Biochemist: The target is large ribosomal subunit protein uL23 from Candidatus Magasanikbacteria: MAKVGSSVLVMPLLSEKTTLQETMGQYTFVIEDSATKVEVKKAVTALYGVKPVRVNIVRMDGKQVRFGKRMGQRANYKKAIVTLPKGKQISIHAGV

The starting antibody Fv, numbered sequentially along each chain, is: VH: EVQLQQSGAELVRPGALVKLSCKASGFSIFISPIHWVKQRPEQGLELIGWIFPLEGKIIYDPKFQDKASITADTSSNTAYLQLSSLTSEDTAVYYCARLVFVVLKYWGQGTTLTVSS VL: DIKMTQSPSSMSASLGESVTITCKASRDIKKLLSWYQQKPWKSPKTLIYYAKFLQDGVPSRFSGSGSGQDYSLTISSLESDDTATYYCLQLFKNPSTFGSGTKLELK

Structural biologist: All the structures and binding outcomes here come from prediction, and none from measurement.

Biochemist: The first candidate is heavy S28Q/F101L. What happens?

Structural biologist: Heavy Ser28 only grazes target Ala75, while Phe101 in CDR-H3 lies against target Leu47 and Tyr48 and makes a backbone hydrogen bond with Val10. The pair is predicted to boost binding and becomes the working design. Heavy Gln28 rests on target Ala75 and bonds to the Asn76 backbone. Heavy Leu101 keeps its backbone bond and settles among target Ser6, Leu9, Val10 and Phe29. Either glutamine's reach or leucine's fit could be responsible.

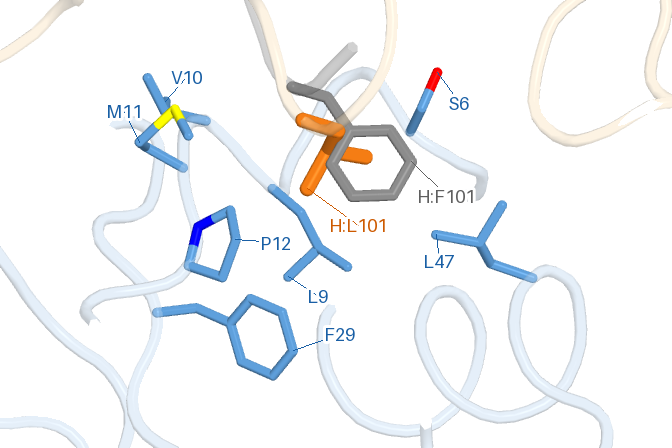
Heavy F101L, with the old side chain gray, the new one orange, and target residues including Leu9, Val10 and Phe29 blue. The close-ups each come from a single predicted structure, whose polar contacts are dashed; only those that persist from model to model count as bonds in the text.

Biochemist: What about returning to serine with heavy Q28S, alongside light F92Y?

Structural biologist: Heavy Gln28 holds target Ala75 and Asn76, and Phe92 in CDR-L3 brushes target His93 and Ala94. The combination is predicted to be neutral, so the working design stays. Serine gives up the Asn76 bond, while light Tyr92 makes a backbone bond with target Gly95. The loss and gain may cancel.

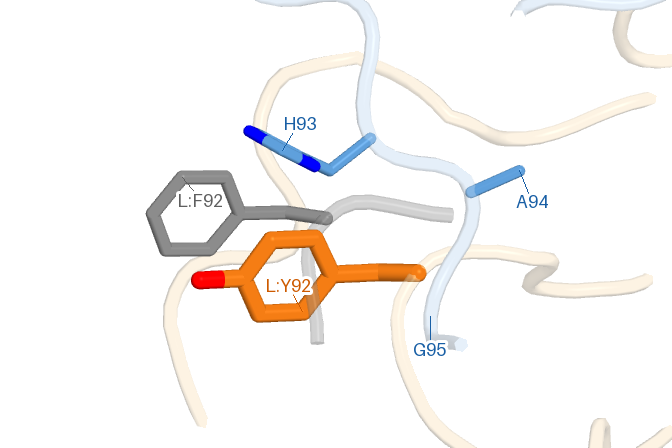
Light F92Y beside target His93, Ala94 and Gly95.

Biochemist: Heavy Val100 sits against target Val10. What does V100S do?

Structural biologist: It scores about level and is not kept. Serine makes only glancing contact, but the binder shifts, bringing heavy Arg98 into a salt bridge with target Glu32. Heavy Trp50 and Leu101 also replace Leu99 against target Met11, which may compensate.

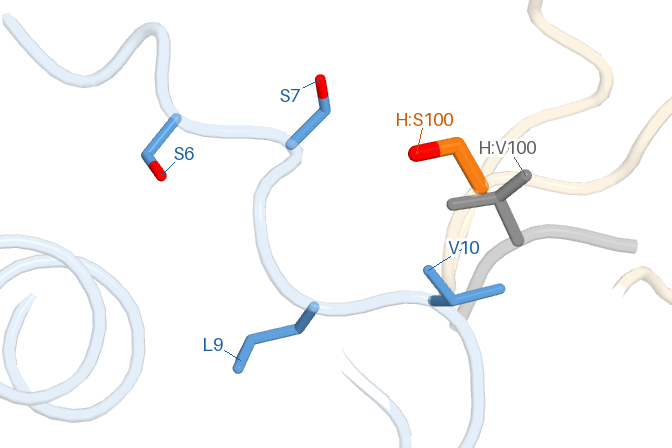
Heavy V100S near target Ser7, Leu9 and Val10.

Biochemist: And heavy W50I/L101F?

Structural biologist: Trp50 in CDR-H2 skims target Val96, and heavy Leu101 occupies the patch around target Leu9 and Phe29. This candidate is far less likely to bind, by the model. No reliable pose emerges, so I can only suggest that phenylalanine fits poorly or that tryptophan's bulk supports the binding surface.

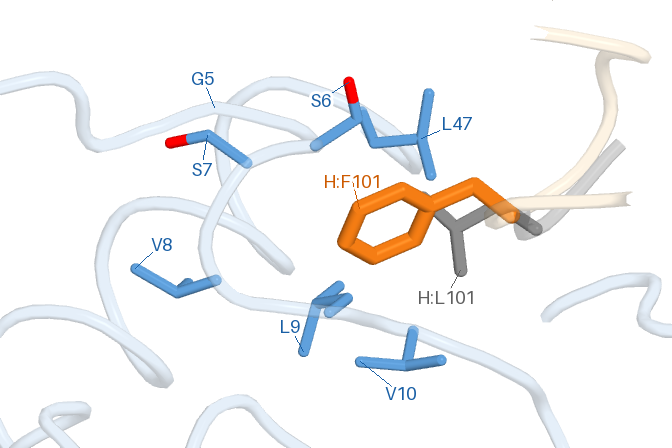
Heavy L101F laid onto the earlier design's pose, near target Leu9, Val10 and Leu47.

Biochemist: Suppose heavy W50T comes with light D56Y.

Structural biologist: Besides the tryptophan near target Val96, that replaces Asp56 in CDR-L2, which forms a salt bridge with target Lys3. The pair is predicted to be deleterious, with no dependable placement. Tyrosine cannot supply the negative charge, though losing the tryptophan might matter just as much.

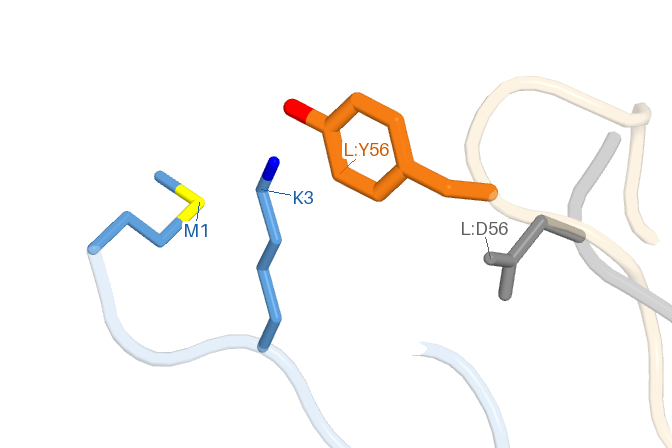
Light D56Y with target Met1 and Lys3.

Biochemist: How does heavy F30L with light F53G fare?

Structural biologist: Phe30 in CDR-H1 lightly touches target Arg74 and Tyr77, and Phe53 in CDR-L2 leans on target Leu47. The candidate scores below the working design, and its pose is uncertain. Glycine leaves no side chain to cover Leu47, a plausible cost, but the mutations cannot be separated.

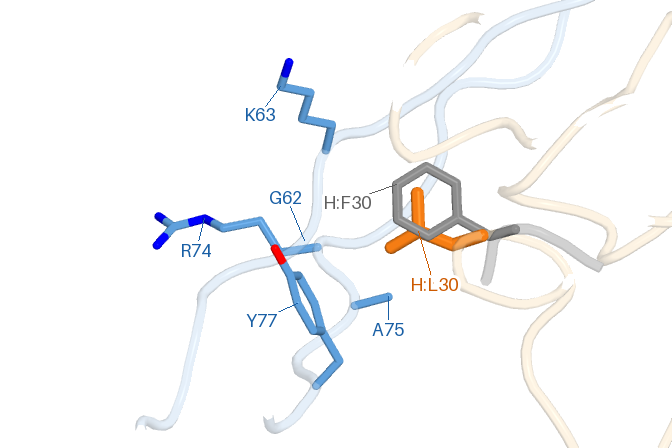
Heavy F30L near target Arg74, Ala75 and Tyr77.

Biochemist: Heavy Ile31 in CDR-H1 nestles against target Val30 and Tyr77. What about I31Y alone?

Structural biologist: That is predicted to diminish binding sharply. There is no trustworthy complex to inspect, but a large ring with a polar tip probably overfills a space suited to a compact aliphatic group.

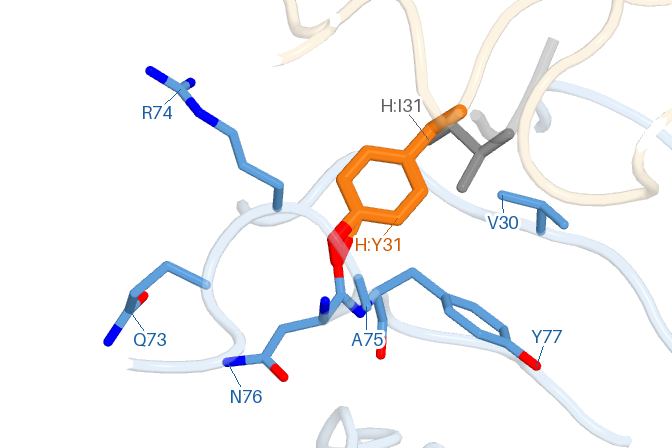
Heavy I31Y beside target Val30, Asn76 and Tyr77.

Biochemist: What comes of heavy P33A/V100L?

Structural biologist: Pro33 in CDR-H1 contacts target Met11, and heavy Val100 contacts target Val10. Together the mutations are predicted to be beneficial, and both enter the working design. Alanine retains Met11, while leucine reaches target Ser6 as well as Val10. Heavy Arg98 gains the salt bridge to target Glu32, and light Asn94 meets target Gly95. A longer side chain or a less constrained backbone may help the loops settle.

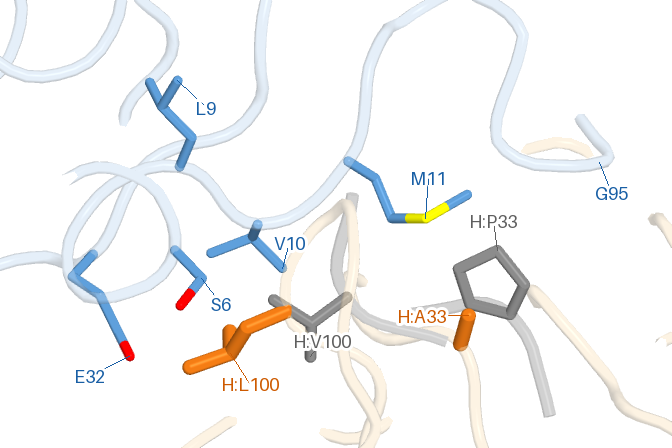
Heavy P33A/V100L with target Ser6, Val10, Met11 and Glu32.

Biochemist: Next is heavy L54Y with light F53H.

Structural biologist: Leu54 in CDR-H2 rests on target Tyr77, and light Phe53 now covers target Ala46 and Leu47. By the model, this candidate is less likely to bind. Heavy Tyr54 adds a hydrogen bond to target Tyr77 and takes over target Leu13 from heavy Glu55, but light His53 scarcely reaches target Ala46. Losing hydrophobic cover on that helix may outweigh the new bond.

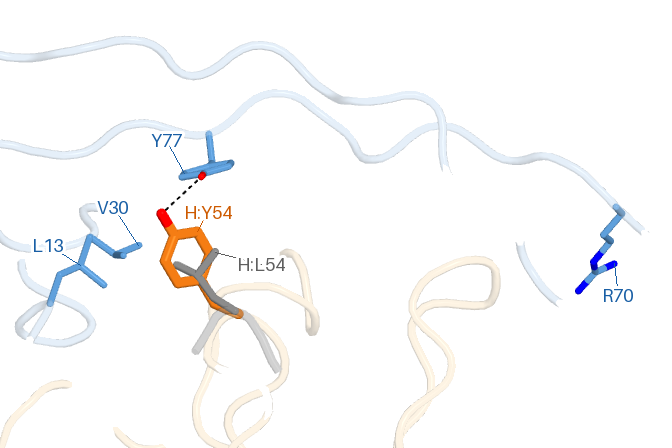
Heavy L54Y among target Leu13, Val30 and Tyr77.

Biochemist: What about heavy E55L/L101P?

Structural biologist: Heavy Glu55 touches target Leu13 and bonds to the Leu14 backbone. Heavy Leu101 contacts target Leu9, Met11, Pro12, Phe29 and Leu47, besides bonding with Val10. The result is predicted to be neutral and is not carried forward. Heavy Leu55 makes little contact, and proline, lacking an amide hydrogen, loses the backbone bond. The pose shifts, however, placing heavy Val102 on target Tyr48 and light Lys30 and Leu32 against target Ser91, perhaps offsetting the losses.

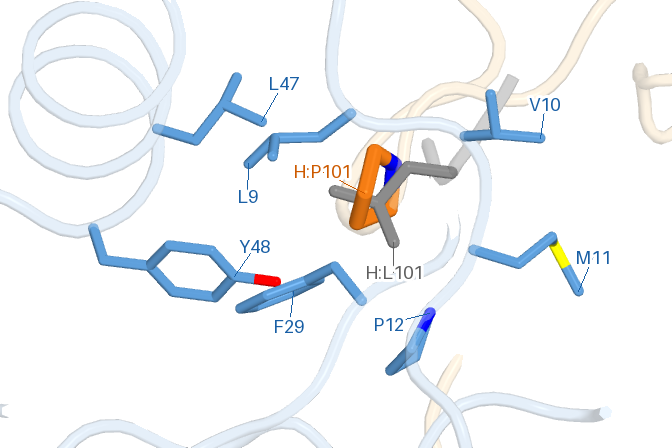
Heavy L101P near target Leu9, Val10, Phe29 and Leu47.

Biochemist: And heavy L54S with light Y50D?

Structural biologist: Heavy Leu54 lies on target Tyr77, and Tyr50 in CDR-L2 on target Leu47. This pair scores far below the working design and yields no convincing pose. Small polar replacements probably strip packing from both patches, and aspartate would put a charge beside a hydrophobic side chain.

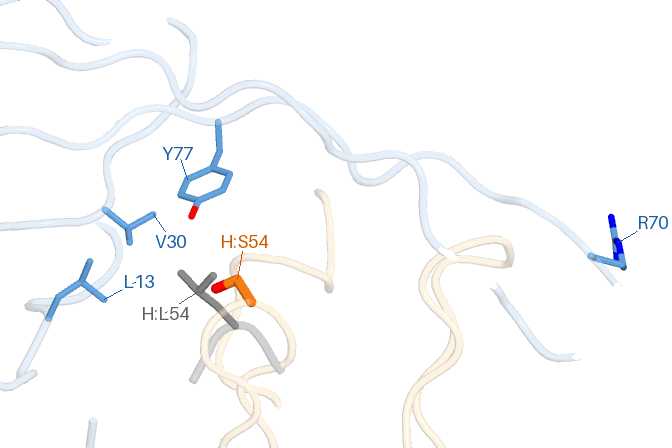
Heavy L54S with target Leu13, Val30 and Tyr77.

Biochemist: Heavy F30L/L101P recombines mutations we have seen. How does it do?

Structural biologist: Heavy Phe30 now leans on target Arg74, while heavy Leu101 has its hydrophobic patch and its bond to target Val10. The combination is predicted to diminish binding. In a shifted pose, heavy Leu30 meets target Ala75, proline again forfeits the backbone bond, and heavy Lys57 loses its bond to target Val96. Both candidates containing F30L decline, which suggests the ring is useful without isolating it.

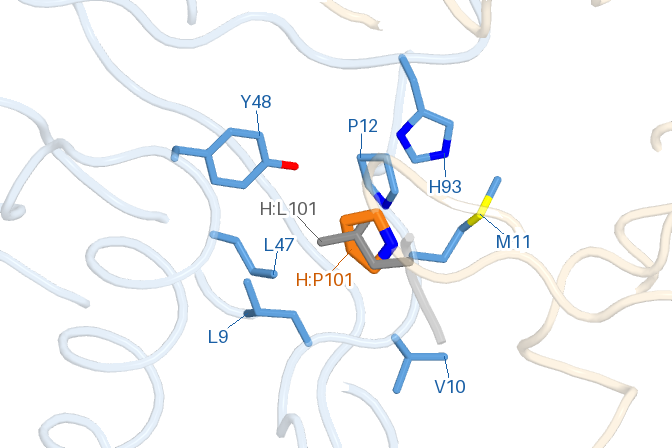
Heavy L101P beside target Leu9, Val10, Pro12 and Tyr48.

Biochemist: What happens with heavy I31L and light Y49F?

Structural biologist: Heavy Ile31 spans target Val30 and Tyr77, and light Tyr49, a framework residue, skirts target Val4, Gly5 and Ser6. The pair is predicted to be deleterious. Leucine keeps only Tyr77, the phenylalanine makes faint contact, and light Asn94 leaves target Gly95, although CDR-L2 gains contacts at the target's N-terminus. Altered branching at heavy position 31 could be the cost, as could the missing hydroxyl.

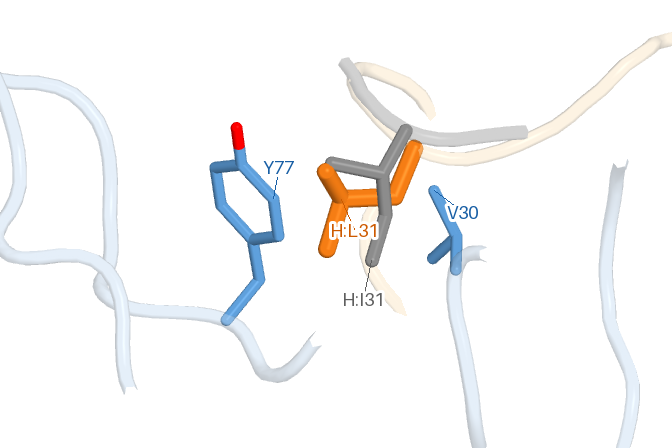
Heavy I31L with target Val30 and Tyr77.

Biochemist: Then what does heavy I31V do at that same Val30 and Tyr77 site on the target?

Structural biologist: It scores above the working design and replaces it. Valine stays against target Tyr77, while light Tyr50 gains a bond to the target Leu47 backbone and light Asp56 a salt bridge with target Lys3. Heavy Leu101 lets go of Leu47. Since this mutation comes alone, the credit is its own, and a smaller, still beta-branched side chain may let the whole Fv seat better.

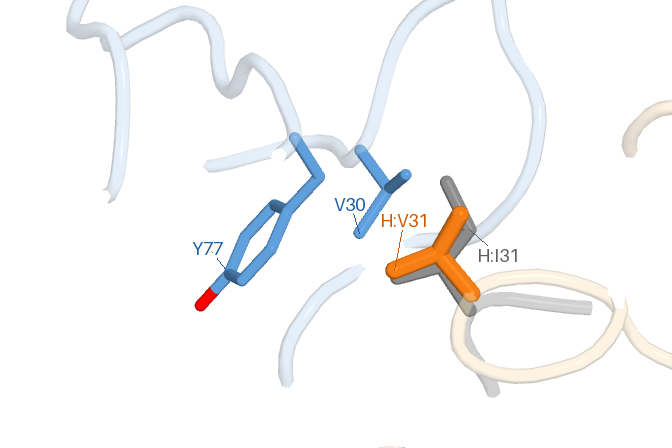
Heavy I31V with target Val30 and Tyr77.

Biochemist: What about light K30S/L32V, in CDR-L1?

Structural biologist: Light Lys30 has no lasting target contact, and light Leu32 touches target His93. The model makes this candidate more likely to bind, and it becomes the working design. Light Ser30 stays off the target and Val32 keeps His93, which now also hydrogen-bonds with the heavy Leu101 backbone. The salt bridge to target Lys3 is lost. Valine may leave His93 more room, but the contacts do not settle which mutation helps.

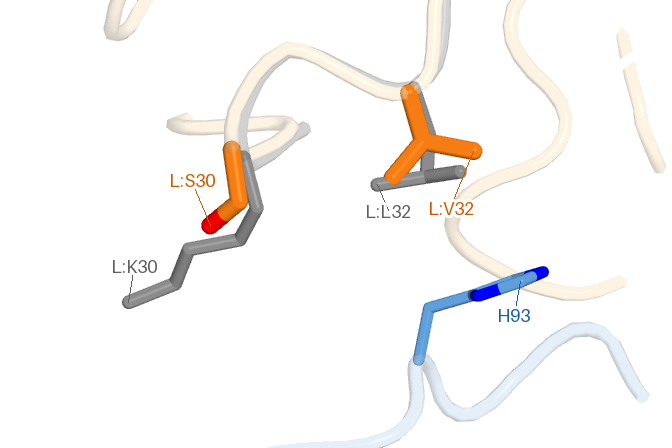
Light K30S/L32V near target His93.

Biochemist: Light Tyr49 now bonds to the backbone of target Val4. How does Y49F fare by itself?

Structural biologist: It is predicted to be neutral, so tyrosine stays. Phenylalanine trades the bond for packing against target Gly5 and Ser6, apparently an even exchange. That points toward heavy I31L as the earlier liability, although the background has since changed.

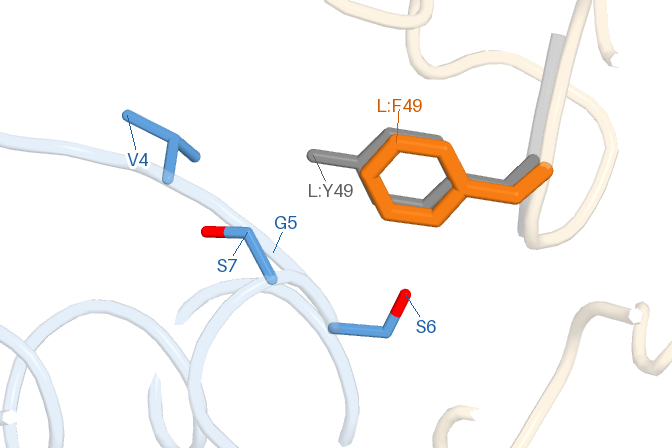
Light Y49F along target Val4, Gly5, Ser6 and Ser7.

Biochemist: And heavy L54M, where leucine rests on target Tyr77?

Structural biologist: That scores about the same, and the working design keeps leucine. Methionine reaches target Leu13 as well as Tyr77, but heavy Glu55 loses Leu13 and heavy Gln28 loses its bond to target Asn76. Another flexible hydrophobic side chain seems acceptable here, without any net advantage.

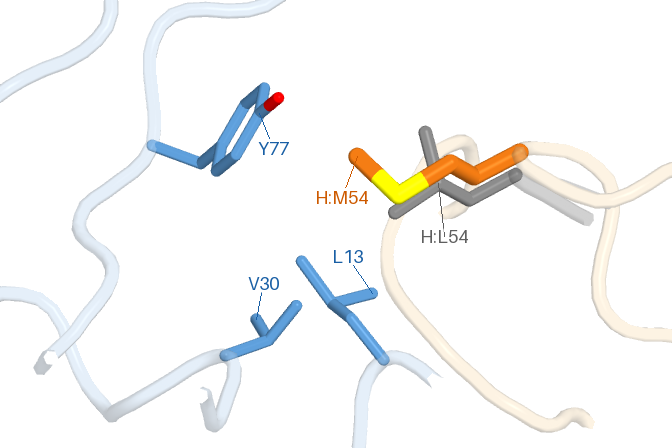
Heavy L54M among target Leu13, Val30 and Tyr77.

Biochemist: What does heavy L100I/L101F do?

Structural biologist: Heavy Leu100 contacts target Ser7 and Val10. Heavy Leu101 fits among target Leu9, Pro12, Phe29 and His93, its backbone bonding to Val10 and His93. The pair is predicted to be strongly deleterious. Isoleucine makes only loose contact, and phenylalanine keeps the Val10 bond but leaves Pro12 and Phe29 for target Leu47 and Tyr48. The His93 bond and the salt bridge from heavy Arg98 to target Glu32 disappear. The ring may not fit where leucine does, though isoleucine could share the blame.

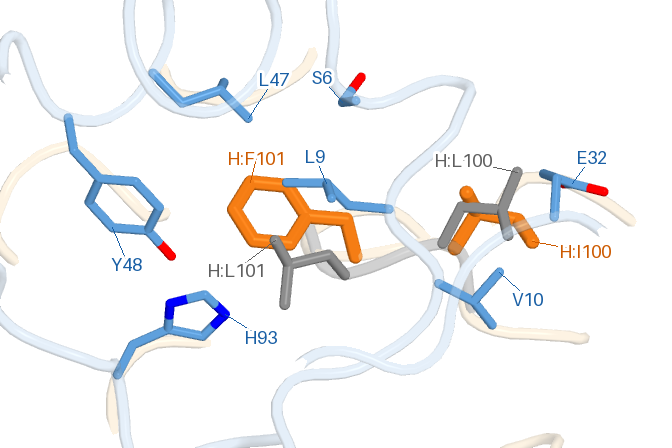
Heavy L100I/L101F with target Val10, Glu32, Leu47, Tyr48 and His93.

Biochemist: Which design comes out best overall?

Structural biologist: The one with heavy S28Q/I31V/P33A/V100L/F101L and light K30S/L32V. It scores far above the start, and its interface is predicted with confidence: VH: EVQLQQSGAELVRPGALVKLSCKASGFQIFVSAIHWVKQRPEQGLELIGWIFPLEGKIIYDPKFQDKASITADTSSNTAYLQLSSLTSEDTAVYYCARLLLVVLKYWGQGTTLTVSS VL: DIKMTQSPSSMSASLGESVTITCKASRDISKVLSWYQQKPWKSPKTLIYYAKFLQDGVPSRFSGSGSGQDYSLTISSLESDDTATYYCLQLFKNPSTFGSGTKLELK

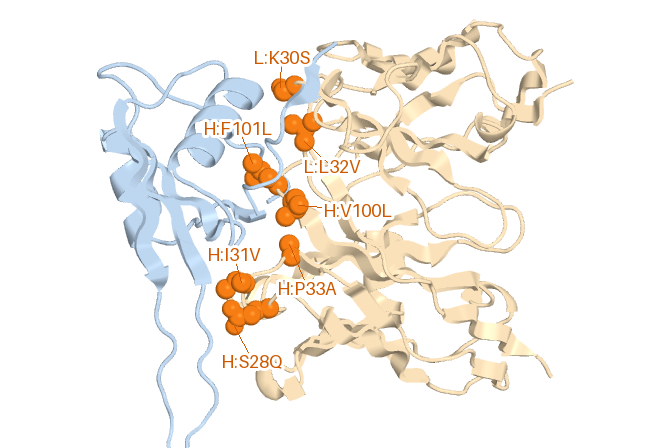
The whole final complex, with the target pale blue, the binder pale orange and side chains that differ from the start as orange spheres.

Biochemist: So what does this target want from a binder?

Structural biologist: The predictions favor well-fitted hydrophobic side chains supported by hydrogen bonds to the target's backbone. In CDR-H3, that means leucine at heavy 101 against target Leu9, Pro12 and Phe29, with its main chain bonding to Val10 and His93. Nearby, heavy Leu100 covers target Val10, though that position tolerates serine in an earlier design, and heavy Arg98 pairs with target Glu32.

Around target Tyr77, they favor a small beta-branched residue at heavy 31, the only isolated improvement, and leucine or methionine at heavy 54. Heavy Gln28 reaches the target Asn76 backbone, while heavy Ala33, Trp50 and Phe52 surround target Met11. On the light chain, the aromatic Tyr50 and Phe53 cover the target helix at Leu47, and light Val32, Phe92 and Asn94 hold the target's tail from His93 to Gly95.

The clearest thing to avoid is tyrosine at heavy 31, and probably leucine there too. The predictions also disfavor candidates that restore phenylalanine at heavy 101, replace heavy Phe30 or Trp50, or put small or polar residues against target Leu47, though those warnings all rest on paired mutations.